# Antibody Fv variants against a bacterial DUF1330 protein

The target is a bacterial DUF1330 domain-containing protein. The site is largely helical, spanning residues 66 to 83, including the S71–E73 loop, and a second helical patch around I16 and Q23.

Target sequence: MSAYIIADTHITNPQIYDEYKRQVAPLIAKFGGRFLVRGGHHELLEGSLPVQRLVVIEFPSMQVLKDWYHSPEYAPLLAMRQPAATDHLIAVEGC

Starting Fv: VH: QVQLQQSGAEVKKPGESLKISCEASGYTSTDLYIGWVRQMPGKGLEWMGIINVDYSKKRYSPPFQGQVTITADRSITTAYLEWSSLKASDTAMYYCARIWFELGSGNPDPWGQGTLVTVSS VL: DIQMTQSPDSLAVSLGERATINCESSQTVPQSFLGGKNLAWYQQKPGQPPKLLISWASTRESGVPDRFSGSGSGTSFTLTISSLQAEDVAVYYCQQFYLGDLTFGQGTRLEIK

Modelled complex:
């Protein structure tokens, strides 16, 4: 059962965030993750949803997603992302 | 303020097993990362590996892969370093340290007091 | 893969004089936004665990005297003690960390001449 990172990212330091983007992509791939949405164009169809930069990452399972997020390999990148953006990030199980 | 307390010195014989501990206190709600460092008598610092104590996700330095086992017990915020069969060449001081991450870097700070392991017949 | 080589292996300096310790890394850790300054220095006094002195090549940690300074970037870094004191007798190590891999230099022993 696949699992997903869904994130809304408000970049506050583009220089640091660009470096984060370069380093995190191969690590996500190494854990079996793939980007489904990475800052693509979005349109509001109804209601109010103030997203700025949307990211969706698919993982083979919730366990693999958590293995990546809590890995010593990701820890320094997390410490790069957090001061460079205001993030809202959740993990959700798929169907 | 993180503080690290290591288990006491050990005197062992070749072939015996051993498990030494590093207990952390005073940490906040973020994941706790503990690394292990070996220092053989009169020698420099050698990185052994790191563990996320809260989720038991770990990474070994290549020379130590398969030579030791790093584990953790999140319920008592403790990391362990374990040998299934000690060798005389395992005689060393073993330090644990909390790994502090910032902007893509990770630095050991603070350090435990060290555990001296002596392996001799 | 990253190897860190310090020079010299040992150093004797008179009280009040300048001590200089070098660290060379076999390759630059990716840190383009910080000019390749991902390097730390540690002090280990006899019978004690190591203590973090400097992070980010040049940032002194809290409580570290200002006679300690670091410089360099990329693959070449320097630790300087501007006026050596007796309490500075120790072994000094440089260190890098990249994606879960940590590397120390072999150490430099500093003594009073």
């Amino acid at each position: 059962m696949s699992a997903y990172i869904i994130a809304d990212t408000h970049i506050t330091n583009p220089q640091i965030y660009d470096e984060y983007k370069r380093q995190v992509a191969p690590l996500i791939a190494k854990f079996g993750g793939r980007f489904l949405v990475r800052g693509g164009h979005h349109e509001l169809l109804e209601g109010s949803l103030p997203v700025q930069r949307l990211v969706v990452i698919e993982f083979p399972s919730m366990q693999v997603l958590k293995d990546w997020y809590h890995s010593p390999e990701y820890a320094p990148l997390l410490a790069m992302r957090q001061p460079a953006a205001t993030d809202h990030l959740i993990a959700v199980e798929g169907c | 303020q993180v503080q690290l307390q290591q288990s006491g010195a050990e005197v062992k014989k070749p072939g015996e097993s051993l498990k030494i501990s590093c207990e952390a206190s005073g940490y906040t709600s973020t994941d706790l990362y503990i690394g292990w460092v070996r220092q053989m008598p009169g020698k420099g610092l050698e990185w052994m590996g790191i563990i996320n104590v809260d989720y038991s996700k770990k990474r070994y330095s290549p020379p130590f892969q398969g030579q030791v086992t790093i584990t953790a017990d999140r319920s008592i915020t403790t990391a362990y370093l374990e040998w299934s069969s000690l060798k005389a060449s395992d005689t060393a001081m073993y330090y644990c340290a909390r790994i502090w991450f910032e902007l893509g870097s990770g630095n050991p700070d603070p350090w435990g007091q060290g555990t001296l392991v002596t392996v001799s017949s | 893969d990253i190897q860190m080589t310090q020079s010299p292996d040992s150093l004797a300096v008179s009280l009040g004089e300048r001590a200089t310790i070098n660290c060379e890394s076999s390759q630059t850790v990716p840190q383009s936004f910080l000019g390749g300054k991902n390097l730390a220095w540690y002090q280990q006094k006899p019978g004690q665990p190591p203590k973090l002195l400097i992070s980010w090549a040049s940032t002194r940690e809290s409580g570290v005297p200002d006679r300690f300074s670091g410089s360099g970037s990329g693959t070449s870094f320097t630790l300087t003690i501007s006026s050596l004191q007796a309490e500075d007798v120790a072994v000094y190590y440089c260190q890098q960390f990249y994606l879960g891999d940590l590397t120390f230099g072999q150490g430099t022993r500093l003594e009073i001449k």

Nothing here is measured: all structures and effects on binding are model predictions. Binder residues are marked VH or VL and numbered sequentially along each chain; unmarked residues belong to the target. Each variant is compared with its parent, the best design up to that point.

## VH Y33W and VH Y55Q

VH Y33 hydrogen-bonds to the H70 and S71 backbone and rests against P72 and A75, while VH Y55 lies against H70. Modeling suggests that these replacements lower affinity, so the parent stays. Both new residues touch H70, but the VH Y33 hydrogen bonds disappear, as does one from VH N52 to H70. The bulkier indole may displace its neighbors, or glutamine may cover H70 less well than a ring.

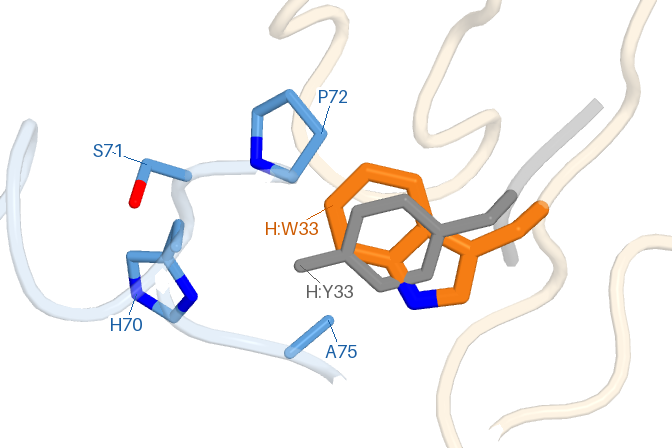
VH Y33W beside H70, S71, P72 and A75, with the old side chain gray, the new one orange and target residues blue. Here and below, any dashes link polar atoms that lie close in one sampled model; the description keeps to bonds found in a majority of the models.

## VH K57N and VH E102L

VH K57 forms a salt bridge with D67 and touches H70; VH E102 only grazes A79. The pair may make the binder more potent, as modeled, and is carried forward. VH N57 hydrogen-bonds to the D67 backbone and still meets H70, while VH L102 remains marginal. A short neutral amide may suit this edge, or shedding the glutamate's charge may help.

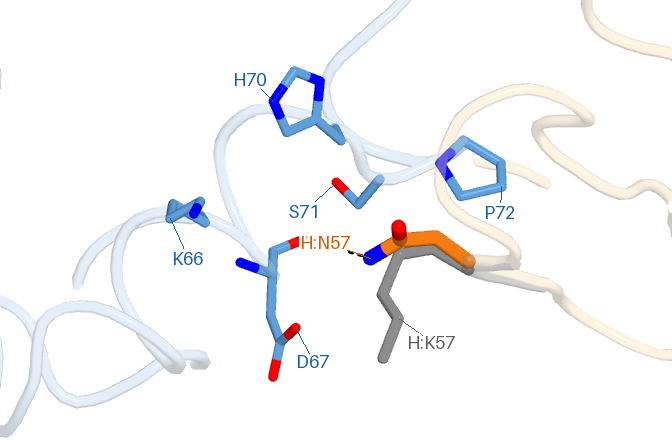
VH K57N with target residues including D67 and H70.

## VH N107W and VL F33Y

VH N107 has no lasting target contact, and VL F33 lies against Q15 and I16. This variant is a keeper, predicted to bind better, and becomes the parent. VH W107 also stays off the target, and VL Y33 touches only I16, so the contacts do not explain the gain.

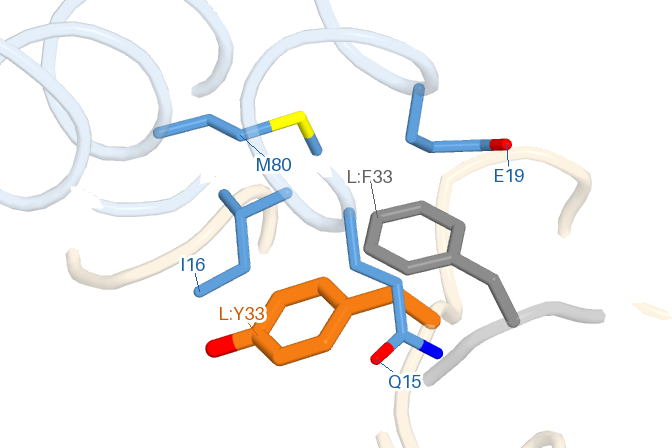
VL F33Y with Q15, I16, E19 and M80.

## VL Q31L and VL F97E

VL Q31 brushes E19, Q23 and M80, and VL F97 rests on P76. Modeling suggests that affinity is retained, and the parent stays. VL L31 settles against E19 and Q23, and VL S32 and VL Y98 gain hydrogen bonds to those residues, respectively. VL E97 still reaches P76, so a ring seems unnecessary there.

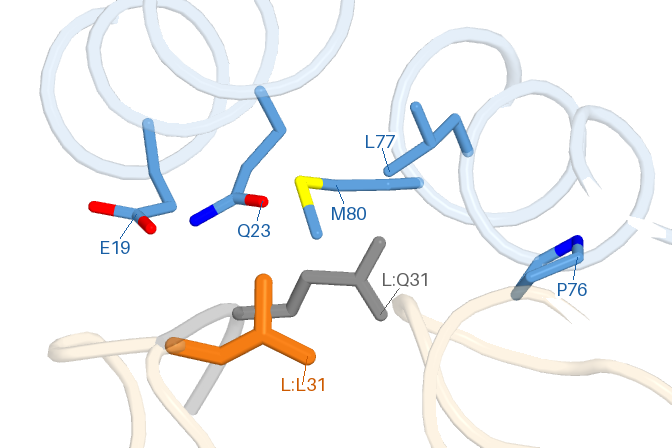
VL Q31L with target residues including E19, Q23 and M80.

## VH D31K and VL P30L

VH D31 hydrogen-bonds to H70, and the VL P30 backbone to Q23. These replacements may leave the binder equally potent, by prediction, and are not adopted. VH K31 only skims Y69, H70 and L78, VL L30 loses contact, and VH Y33 gives up its hydrogen bond to H70. These bonds apparently contribute little, perhaps because water can replace them.

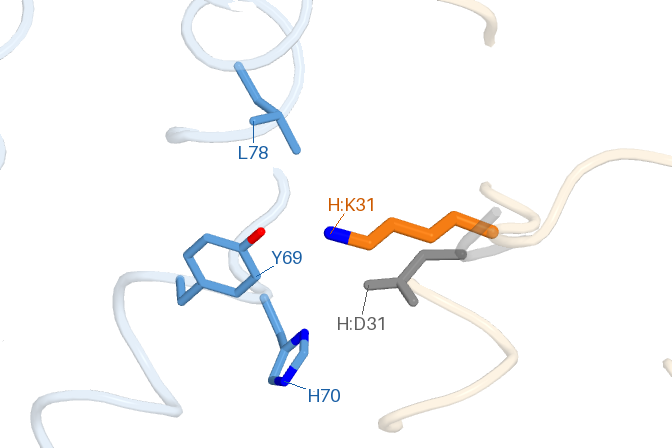
VH D31K with Y69, H70 and L78.

## VH Y33F and VL Q31K

In the parent, VH Y33 bonds to the H70 backbone and covers S71, P72 and A75; VL Q31 is peripheral. The variant offers no predicted gain or loss and is set aside. VH F33 covers the same residues without the hydrogen bond, and VL K31 remains peripheral. The ring probably matters more than its hydroxyl.

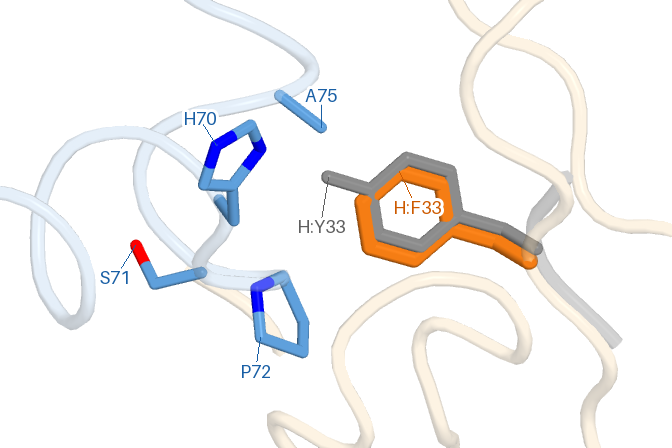
VH Y33F with H70, S71, P72 and A75.

## VH F101I and VL Y33D

VH F101 sits against A75 and P76, and VL Y33 against I16. Modeling suggests that the binder loses affinity, and the parent stays. VH I101 keeps both contacts, but VH L103 loses its backbone hydrogen bond to A79. VL D33 leaves I16 and pairs with R22, close to the acidic E19. Charge repulsion, lost nonpolar contact or a shifted CDR-H3 could each contribute.

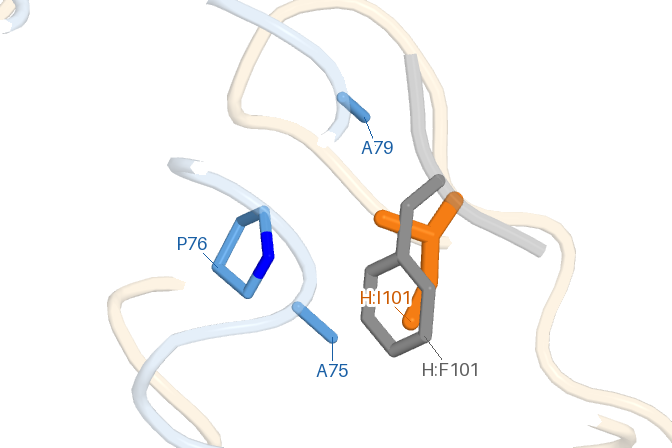
VH F101I with A75, P76 and A79.

## VH Y55K and VL Q31P

VH Y55 lies against H70, while VL Q31 lightly meets E19, Q23 and M80. The model indicates that this pair may make the binder less potent, so it is dropped. VH K55 still touches H70 and VL P31 contacts E19 and M80, but the hydrogen bonds from VH D31 and VL P30 vanish. H70 may prefer an aromatic partner, although proline could also distort CDR-L1.

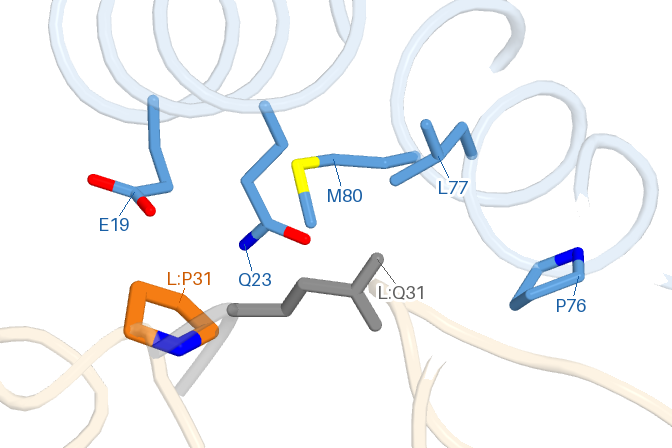
VL Q31P with target residues including E19, Q23 and M80.

## VH F101Y and VH S105P

VH F101 contacts A75 and P76, and VH S105 just reaches P76. The variant is dropped, with weaker predicted binding. VH Y101 preserves the ring contacts, but VH P105 loses touch, and the backbone hydrogen bonds from VH L103 to A79 and VH G104 to P76 both break. Proline's restricted backbone plausibly reshapes CDR-H3, though the added hydroxyl may share the blame.

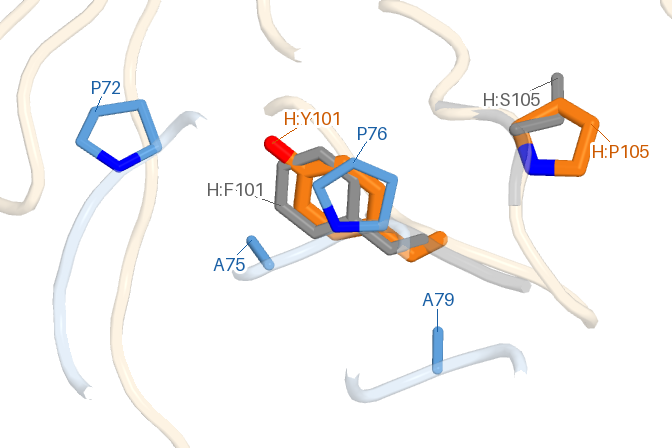
VH F101Y and VH S105P with P72, A75, P76 and A79.

## VH Y33Q, VH Y55N, VL P30L and VL Q31H

The two VH tyrosines cover H70 through P72 and A75, VL P30 bonds to Q23, and VL Q31 sits at the rim. Modeling suggests a large loss of affinity, and the parent stays. No reliable pose emerges, so new contacts cannot be assigned. Removing both rings is a plausible cause, since the VL positions tolerate some earlier changes.

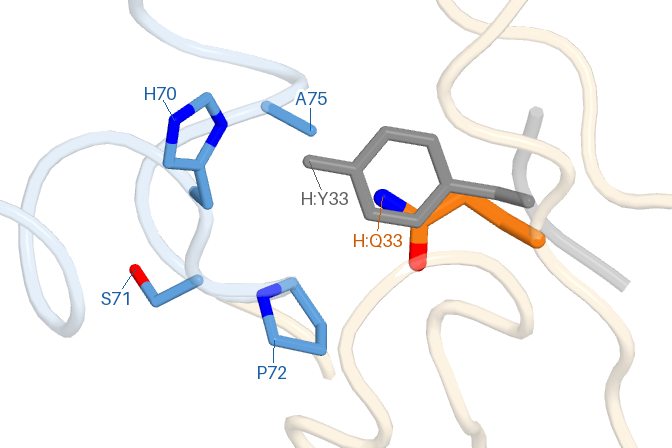
VH Y33Q with H70, S71, P72 and A75.

## VH Y33V and VL P30L

VH Y33 spans the surface around P72, and VL P30 makes its backbone bond to Q23. These replacements may render the binder far less potent, according to the model, and are discarded. Neither new residue holds a target contact. Because VL P30L is tolerated alongside VH D31K, the likelier cause is valine, too short to fill the ring's place.

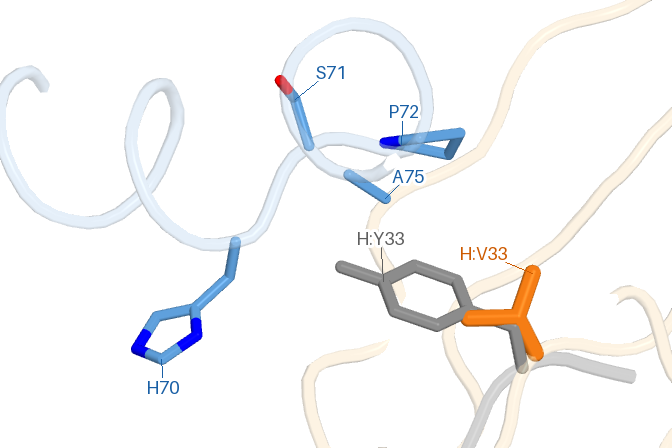
VH Y33V with H70, S71, P72 and A75.

## VL P30V and VL Q31E

VL P30 hydrogen-bonds to Q23, and VL Q31 grazes E19, Q23 and M80. The variant is predicted to bind worse and is dropped. Both positions lose contact with the target. The Q23 bond is dispensable in other variants, so repulsion between VL E31 and E19, or an altered loop shape, seems more likely.

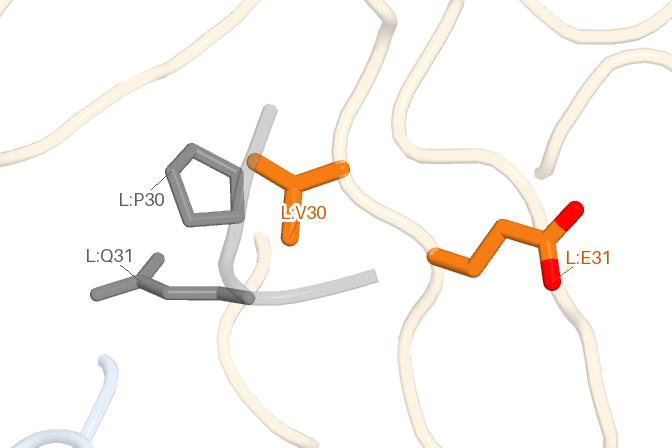
VL Q31E and VL P30V, with the old binder laid onto the new pose and no target residue near enough to draw.

## VH I50Y, VH N52H, VH L102Q and VH S105R

VH I50 touches P72 and VH N52 bonds to the H70 backbone; VH L102 and VH S105 skim A79 and P76, respectively. Modeling suggests that affinity falls sharply, so the parent stays. The complex cannot be placed with confidence. Larger side chains may crowd H70 and P72, but the four effects are inseparable.

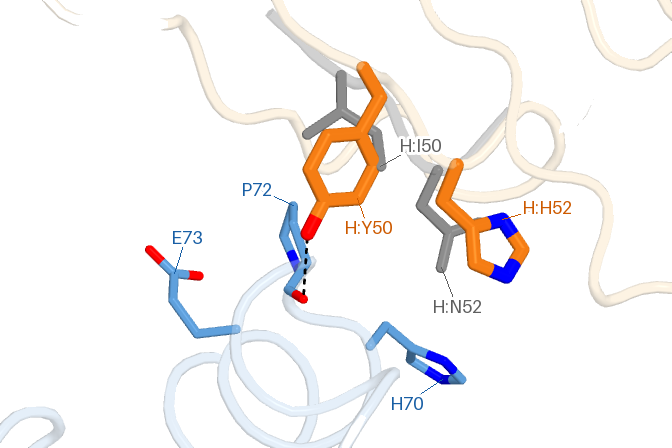
VH I50Y and VH N52H with H70, P72 and E73.

## VH F101S, VH S105N, VL Y98L and VL L99Q

VH F101 covers A75 and P76, and VL L99 meets L77; VH S105 and VL Y98 lightly touch P76 and Q23, respectively. The set may make the binder much less potent, as computed, and is discarded. No dependable pose is found. Polar serine and glutamine probably leave this hydrophobic stretch of helix poorly covered.

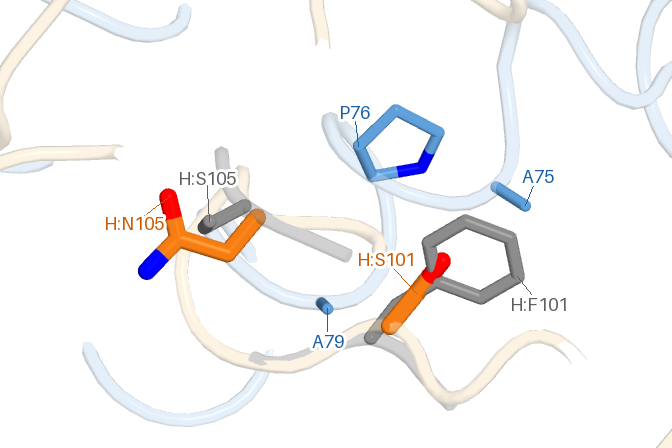
VH F101S and VH S105N with A75, P76 and A79.

## VH D31K, VH R59H, VL P30L and VL F97E

VH R59 forms a salt bridge with E73 but lies near the like-charged K30. VH D31 bonds to H70, VL P30 bonds to Q23, and VL F97 rests on P76. The variant is a keeper, with stronger predicted binding, and becomes the parent.

VH H59 contacts P72 and hydrogen-bonds to E73, and VH N57 gains a bond to D67. VL E97 retains P76, while VH K31 and VL L30 are marginal. The other three replacements appear in earlier neutral variants, which points to VH R59H without isolating it. Largely uncharged histidine may engage E73 while avoiding repulsion from K30.

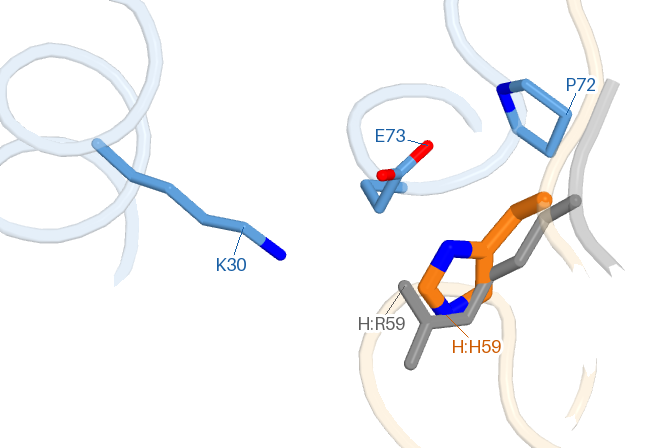
VH R59H with K30, P72 and E73.

## VH K31D, VH N57K, VL L30P and VL Y33F

These replacements restore four starting residues. In the parent, VH N57 bonds to D67 and touches H70, VL Y33 meets Q15 and I16, and VH K31 and VL L30 are peripheral. Modeling suggests a large drop in affinity, and the parent stays. The D67 salt bridge and the hydrogen bonds to H70 and Q23 return, and VL F33 touches I16, so the contacts do not explain the loss. Undoing VH K57N and VL F33Y, each part of an earlier gain, may be responsible.

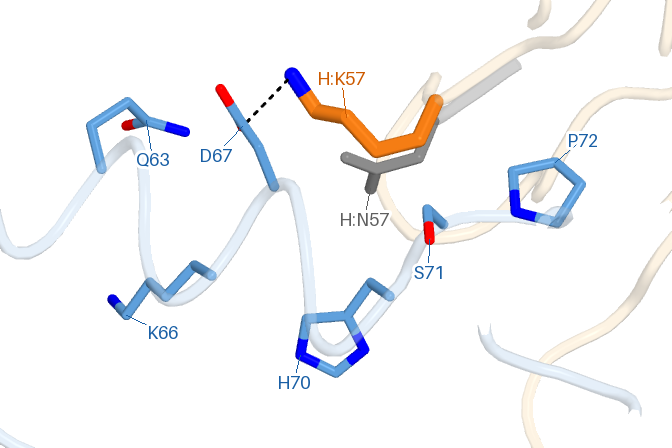
VH N57K with target residues including D67 and H70.

## The best design

The best design carries VH D31K, K57N, R59H, E102L and N107W, with VL P30L, F33Y and F97E. It is predicted to bind far better than the starting Fv, through a confidently modeled interface.

Final Fv: VH: QVQLQQSGAEVKKPGESLKISCEASGYTSTKLYIGWVRQMPGKGLEWMGIINVDYSNKHYSPPFQGQVTITADRSITTAYLEWSSLKASDTAMYYCARIWFLLGSGWPDPWGQGTLVTVSS VL: DIQMTQSPDSLAVSLGERATINCESSQTVLQSYLGGKNLAWYQQKPGQPPKLLISWASTRESGVPDRFSGSGSGTSFTLTISSLQAEDVAVYYCQQEYLGDLTFGQGTRLEIK

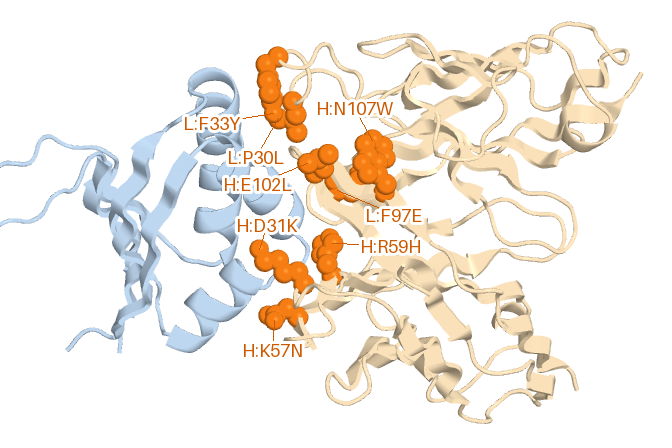
The whole final complex, with the target pale blue, the binder pale orange and side chains that differ from the start as orange spheres.

## What the target wants

The predictions favor a binder that closely covers H70, P72 and the A75–L77 surface. VH 33 appears to need a tyrosine or phenylalanine ring, supported by VH Y55 against H70 and the compact VH I50 and VH N52. VH F101 and VL L99 supply nonpolar cover for the helix, and CDR-H3 holds it through backbone hydrogen bonds from VH L103 and VH G104. VL Y33 joins VH L103 against I16.

At the acidic D67 and E73, the favored designs use neutral hydrogen-bonding residues, VH N57 and VH H59, rather than salt bridges. VH 31, VL 30 and VL 97 accept some substantial changes.

Although no replacement is tested alone, the predictions argue against small, polar aliphatic or oversized residues at VH 33, loss of the VH 55 ring, proline at VH 105 and acidic side chains near E19. Extra hydrogen bonds or salt bridges do not by themselves signal better predicted binding.